# Side-chain swaps in a nanobody against a tRNA methyltransferase

The target is tRNA (pseudouridine(54)-N(1))-methyltransferase from Thermoprotei.

Target sequence: MISRLFLVKSSTSHTAADFNIKSFASSSGRMDVIARAIISALRLRNNIRKNVTFLGVLEGPPDPPKLIRACGEELHYLPDCEIEIAKILVSLLKGNNVRGFHLERKSFKTIITEFFESSEYAIYYLEKDGVDIRKASFPSDKKLLFILGDHLGLDVESEKWIRDLKIPIISLGPKFYFTSHCITIVNEELDRLKFFS

Starting nanobody, numbered sequentially along its chain: QVQLQESGGGLVQPGGSLRLSCAASGDISKYKLMGWYRQSPGKQRELVATILNGTTTDHVYSVKGRFTISRENAKNAWYLQMNSLKPEDTGVYYCHAVNPNRESSWGQGTQVTVSS

Here is the predicted structure of the unmutated complex.
């Protein structure tokens, strides 16, 4: 089974547990976008996608950058609701160990560069001006990394970095989707390719 | 295809400075991403800094504000200015270049030792 990775940059999500869980979206710098993306990447109705890794770069106050890594292969359990994921993220930001989750200090540019310099990965940026995902060919011998922005999209500098590296661009069609929905669409297209091949 | 050679390493006291140079032979016009890596004793090789298209830089958190990667456009050379050096910066420093096909070229390494 081919490994899939989803890398989301959150320009506003807080980098400390300094927010109120009762007003999660508004007090965390929209970390709800990350929480929903984790669910879309890793959770099925009755199972966990063991071949998927989620990477969330948090660039908000007070101490950016931070990288959250959620590894499907390591997970025994994952909640399917946003607020329960939020509690996990709070625990991580407090420095606690949570199985299958890892907190690192890496910037978006650094993690992109590390993936780019490894021959193990085929890397794609999701944006409207790309090749239709239904017409793209994906290598069978590489791990597939998909890069996304948050609810604000990628900032100019981050997008320039990606495009200057000549990272291929994949389109999900003409509509503007939520980050979590983009992940669901990619997962479904790849599930269909495996099933019908 | 290109060959890379580091220079400028050495022994320095904590708080000191060094300037590493990477000289390239061959055609580097296709190489848009240059980097510096280091390998500390007992650890894996790790990224330190990168420069893309000769202008856009990124530095890992542990060296940000202390190290500066640069390129001189008229030369086949890249530099790492290392200031405020700490004992944990000790290791072998490698220059690195990546072409559009993601094929890497590496230098042989230069030793940097930070100790009193």
């Amino acid at each position: 089974m081919i490994s899939r990775l989803f890398l989301v940059k959150s320009s506003t999500s807080h980098t400390a547990a300094d927010f109120n869980i009762k007003s999660f979206a508004s007090s965390s710098g929209r970390m709800d976008v990350i929480a929903r993306a984790i669910i879309s990447a890793l959770r099925l109705r009755n199972n966990i996608r063991k071949n998927v890794t989620f990477l969330g770069v948090l660039e908000g106050p007070p101490d950016p950058p931070k990288l959250i890594r959620a590894c499907g292969e390591e997970l025994h359990y994952l909640p399917d609701c946003e607020i329960e994921i939020a509690k996990i993220l709070v625990s991580l930001l407090k420095g606690n160990n949570v199985r299958g989750f890892h907190l690192e200090r890496k910037s978006f540019k650094t993690i992109i560069t590390e993936f780019f310099e490894s021959s193990e990965y085929a890397i794609y940026y999701l944006e409207k001006d790309g090749v239709d995902i239904r017409k793209a060919s994906f290598p069978s011998d590489k791990k597939l990394l998909f890069i996304l922005g948050d609810h604000l999209g990628l900032d100019v500098e981050s997008e320039k970095w990606i495009r200057d590296l000549k990272i291929p661009i994949i389109s999900l069609g003409p509509k503007f989707y939520f980050t979590s929905h983009c992940i669901t669409i990619v997962n479904e297209e790849l599930d269909r390719l495996k099933f019908f091949s | 295809q290109v060959q890379l050679q580091e220079s400028g390493g050495g022994l320095v006291q904590p708080g000191g400075s060094l300037r590493l140079s990477c000289a390239a032979s061959g055609d580097i016009s296709k190489y848009k991403l240059m980097g510096w890596y280091r390998q500390s004793p007992g650890k894996q090789r790790e990224l330190v800094a990168t420069i893309l298209n000769g202008t856009t830089t990124d530095h890992v958190y542990s060296v940000k504000g202390r190290f500066t990667i640069s390129r001189e456009n008229a030369k086949n050379a890249w530099y790492l200015q290392m200031n405020s050096l700490k004992p944990e910066d000790t290791g072998v420093y490698y220059c690195h270049a990546v072409n559009p096909n993601r094929e890497s070229s590496w230098g042989q390494g230069t030793q940097v030792t930070v100790s009193s």

All structures and effects on binding here are computed predictions, not measurements.

## L52Y

Problem: In the starting nanobody, our first template, CDR2 residue L52 rests against the target's W161, D164 and L165. True or false: L52Y strengthens predicted binding.

Solution: False; it gets far weaker. No reliable pose emerges, so crowding by the larger ring is only a guess.

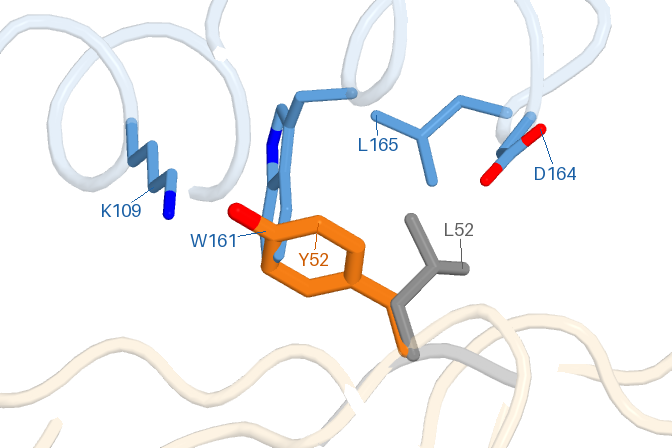
L52Y laid onto the earlier pose, with the old side chain gray, the new one orange, and target K109, W161, D164 and L165 blue. In every panel, a dashed line is a polar contact in that particular model; the text follows the consensus of the predictions, so the two can differ.

## T56I

Problem: The binder's T56, in CDR2, touches target W161. Is modelled binding preserved, improved or reduced following T56I?

Solution: Preserved, and the template stays. Isoleucine reaches target K160 as well as W161, apparently to little benefit.

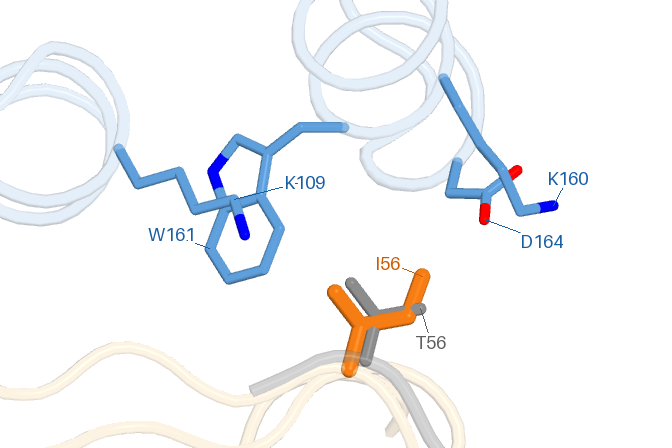
T56I beside target K109, K160, W161 and D164.

## K32V/T56A

Problem: The binder's K32, in CDR1, sits near the like-charged target K166, while T56 touches target W161. Which way does predicted affinity move with K32V/T56A?

Solution: Upward, and this design becomes the template. V32 meets target L165, while A56 has no lasting contact. Trading charge repulsion for nonpolar packing may help, but neither swap is tested alone.

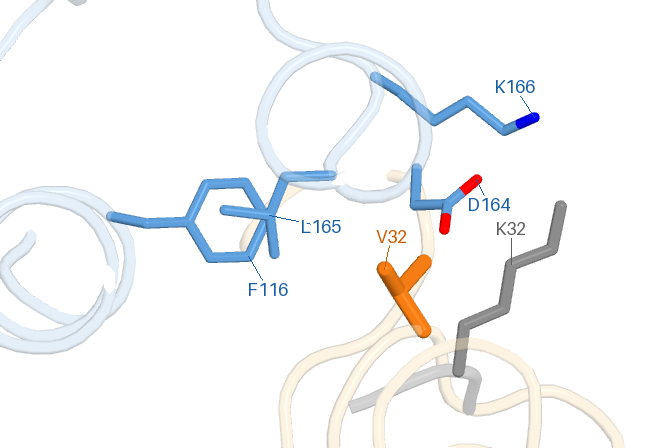
K32V beside target F116, D164, L165 and K166.

## H96Y/R102L

Problem: In CDR3, H96 hydrogen-bonds to target E117. The binder's R102 bonds to the target backbone at F116, S118 and Y121 and lies against F116 and I123. True or false: H96Y/R102L strengthens computed binding.

Solution: False; it gets much weaker, with no trustworthy pose. Leucine's side chain cannot hydrogen-bond and tyrosine may be too large, so either could be responsible.

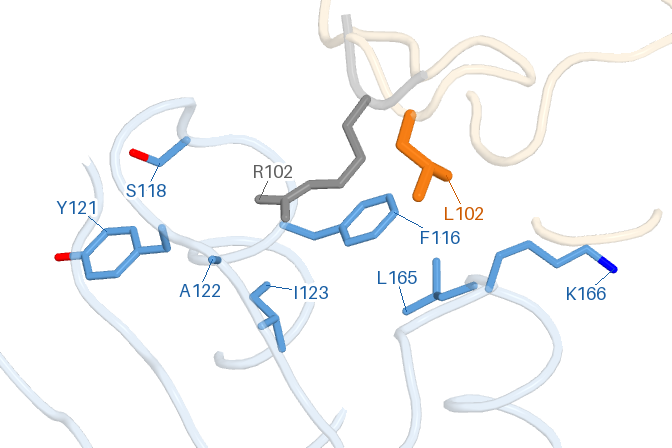
R102L beside target F116, S118, Y121 and I123.

## N53S

Problem: N53, in CDR2, touches and hydrogen-bonds to target D164. Is predicted binding preserved, improved or reduced following N53S?

Solution: Improved, so N53S joins the template. Serine only grazes D164, but binder L33 gains packing against target F116 and L165, and binder T50 against target W161. Although some other contacts go, the smaller residue may let the nonpolar surfaces settle together.

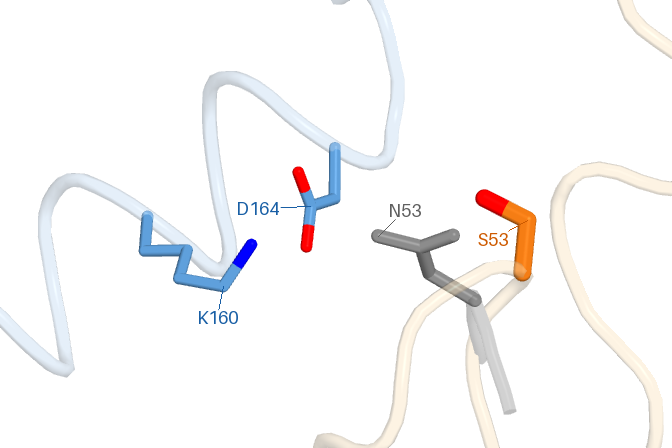
N53S beside target K160 and D164.

## L33E/L52I

Problem: L33, in CDR1, contacts target F116, E117 and L165, while binder L52 contacts target W161 and L165. Where does expected affinity go with L33E/L52I?

Solution: Sharply downward, leaving no dependable pose. Glutamate probably suits this greasy patch beside an acid poorly, though isoleucine may share the blame.

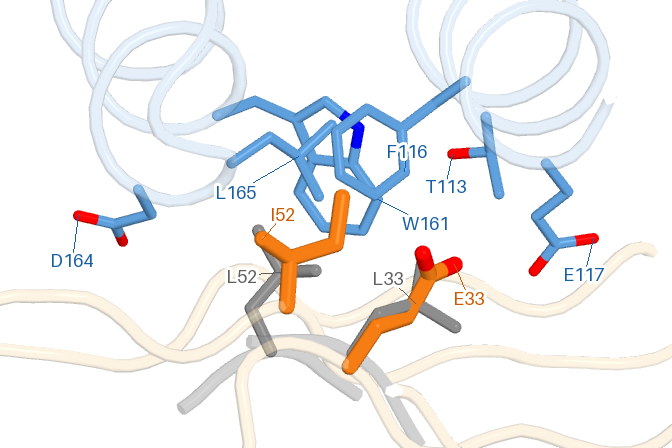
L33E/L52I laid onto the earlier pose near target F116, E117, W161 and L165.

## L52H

Problem: The template's L52 leans on target W161 and L165. True or false: L52H strengthens modelled binding.

Solution: False; it gets far weaker. Histidine keeps W161 and hydrogen-bonds to target D164 but loses L165. As with tyrosine, a rigid ring may fit badly here.

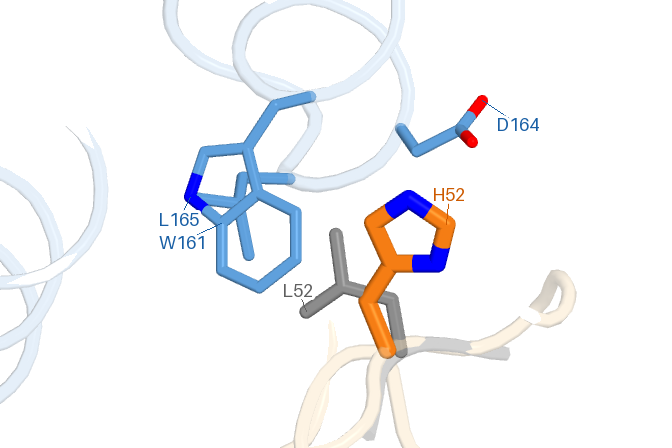
L52H beside target W161, D164 and L165.

## T57R

Problem: T57, in CDR2, just brushes target K109 and W161. Is computed binding preserved, improved or reduced following T57R?

Solution: Greatly reduced. Arginine forms a salt bridge with target D164 and lies against W161, but also against the positive K160. The pose shifts, and binder L33 and A56 lose packing. Repulsion and displacement probably outweigh the salt bridge.

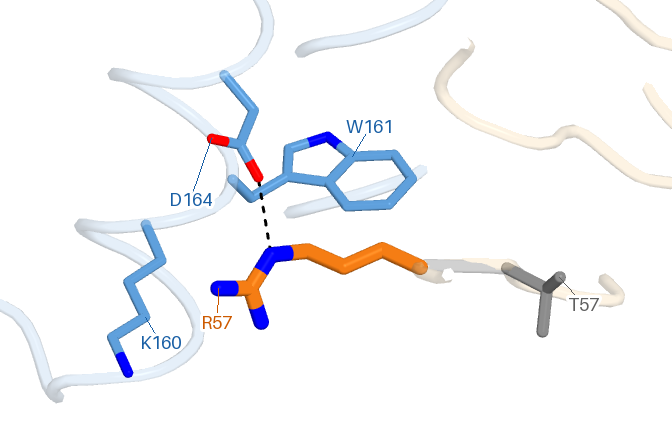
T57R near target K160, W161 and D164, with the old binder laid onto the new pose.

## L33I/R102P

Problem: Binder L33 sits against target F116, E117 and L165, and binder R102 holds the target backbone at F116, S118 and Y121. Which way does predicted affinity move with L33I/R102P?

Solution: Steeply downward, with no convincing pose. Proline cannot supply arginine's hydrogen bonds and may distort CDR3, but its effect cannot be separated from isoleucine's.

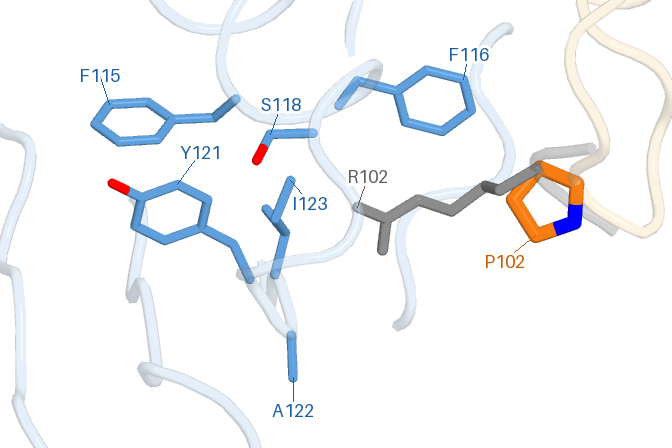
R102P laid onto the earlier pose near target F116, S118, Y121 and I123.

## K30R

Problem: K30, in CDR1, has no persistent contact with the target. True or false: K30R strengthens predicted binding.

Solution: False; it gets much weaker. Arginine finds no steady partner either. Binder L33 loses touch with target F116, but the contacts do not explain so large a drop.

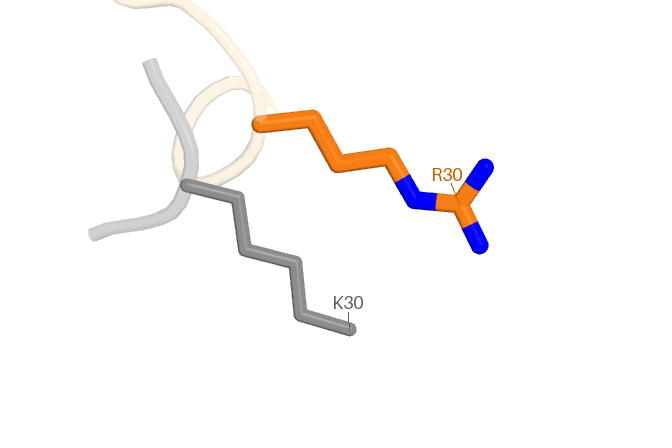
K30R, with no target residue near enough to draw.

## L52M

Problem: Binder L52 touches target W161 and L165. Is modelled binding preserved, improved or reduced following L52M?

Solution: Reduced. Methionine keeps both partners and adds target D164, while binder T50 parts from W161. The more flexible chain may cost more to hold in place.

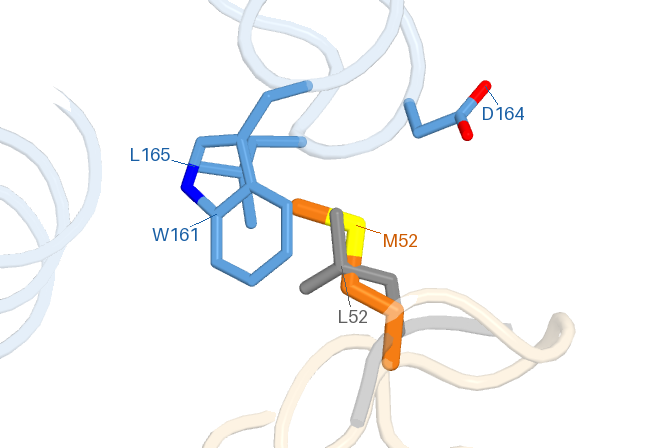
L52M beside target W161, D164 and L165.

## A56F

Problem: In the current template, A56 rests on target W161. Where does computed affinity go with A56F?

Solution: Far downward. Phenylalanine contacts target K160 and W161, as the tolerated isoleucine does, so those contacts alone do not explain it. The ring may simply be too bulky.

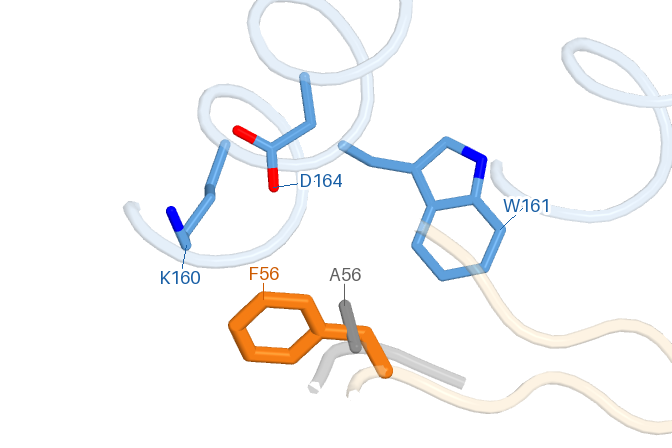
A56F beside target K160, W161 and D164.

## V98S/R102K

Problem: CDR3 residues V98 and R102 both touch target F116, and the arginine also contacts target I123 and bonds to the nearby backbone. True or false: V98S/R102K strengthens expected binding.

Solution: False; it gets weaker. Serine hydrogen-bonds to target E117 and lysine keeps the backbone bonds, but neither packs against F116, and the binder shifts. Polar contacts may not repay the lost packing.

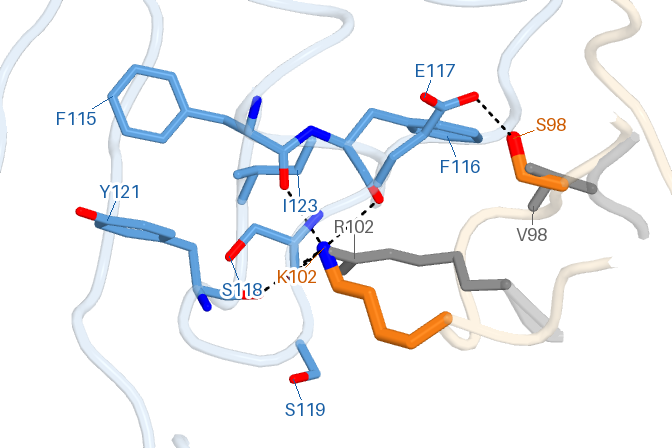
V98S/R102K beside target F116, E117, S118, S119, Y121 and I123.

## L52V

Problem: Binder L52 still lies against target W161 and L165. Is predicted binding preserved, improved or reduced following L52V?

Solution: Reduced. Valine touches target W161, D164 and L165, while binder L33 loses target E117. The shorter chain may fill the space less snugly, with no hydrogen bond to compensate.

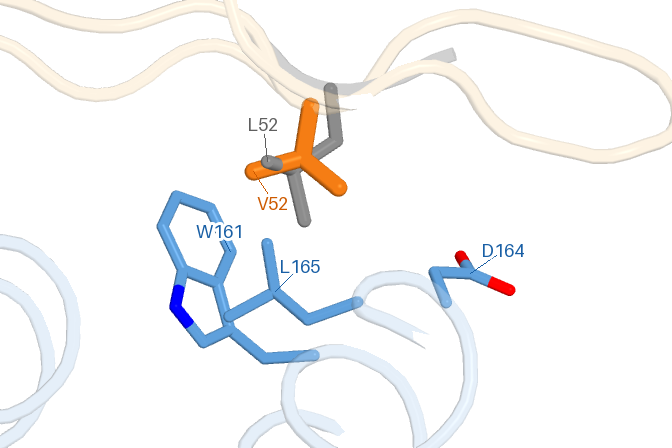
L52V beside target W161, D164 and L165.

## L52T/V98A

Problem: Binder L52 meets target W161 and L165, and binder V98 meets target F116. Which way does modelled affinity move with L52T/V98A?

Solution: Upward, and both swaps enter the template. T52 packs against target W161 and D164 and hydrogen-bonds to the latter, while A98 only skims F116. The binder backbone at G54 and T57 gains bonds to target K160 and K109, respectively, though binder R102 loses some of its own. Threonine is shaped like valine but has a hydroxyl, which may suit D164; V98A could also contribute.

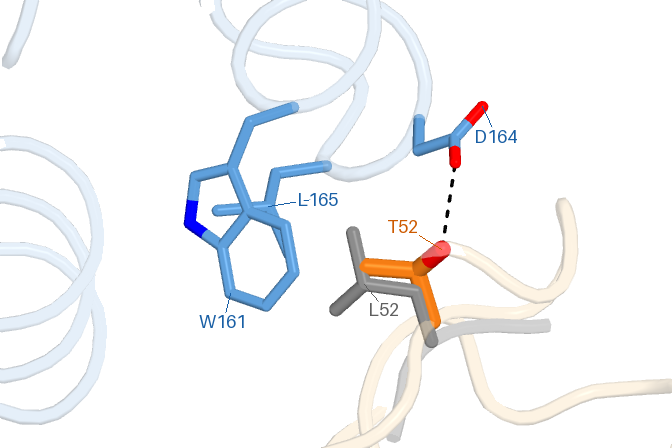
L52T beside target W161, D164 and L165.

## V32E

Problem: The template's V32 nestles against target F116 and L165. True or false: V32E strengthens computed binding.

Solution: False; it gets far weaker. Glutamate touches target L165 and K166 without forming a salt bridge, and both it and binder R102 lose F116. This spot seems to prefer a nonpolar side chain.

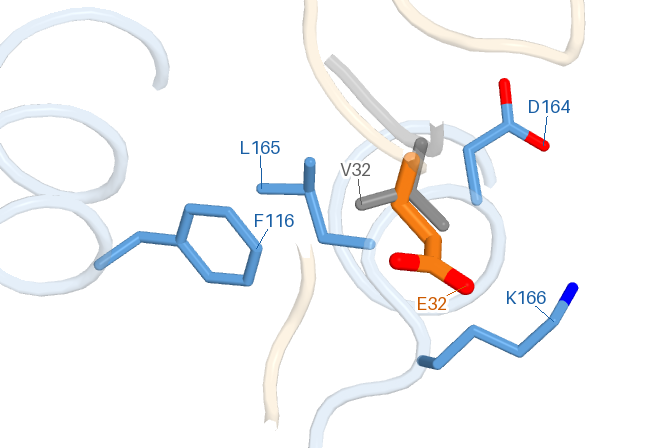
V32E beside target F116, D164, L165 and K166.

## K32V/L52T/N53S/T56A/V98A

The best design carries these five swaps. It is predicted to bind far better than the starting nanobody, with a confidently modelled interface.

Final sequence: QVQLQESGGGLVQPGGSLRLSCAASGDISKYVLMGWYRQSPGKQRELVATITSGTATDHVYSVKGRFTISRENAKNAWYLQMNSLKPEDTGVYYCHAANPNRESSWGQGTQVTVSS

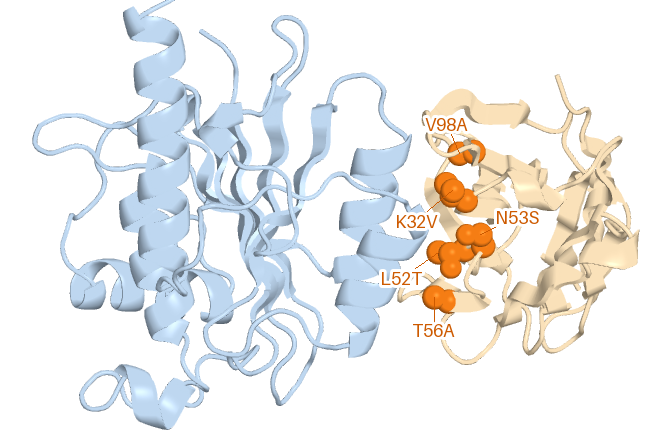
The final complex, with the target pale blue, the binder pale orange and the changed side chains as orange spheres.

The predictions favor nonpolar side chains at binder positions 32 and 33, covering target F116 and L165. Around target W161 and D164 they favor a compact CDR2, with a hydrogen-bonding threonine at 52, serine at 53 and alanine at 56. Alanine also fits at 98, though of the retained swaps only N53S is shown to help by itself.

They also favor keeping binder H96 bonded to target E117, and binder R102 spanning target F116 and the backbone of Y121. The binder's D58 bonds to target T110, and its framework residues L47 and Y61 add packing, but these positions are untested.

The modelled results argue against rings at binder positions 52 and 56, arginine at 30 or 57, and glutamate at 32 and probably 33. A new hydrogen bond or salt bridge is not expected to be enough when it disturbs the surrounding fit.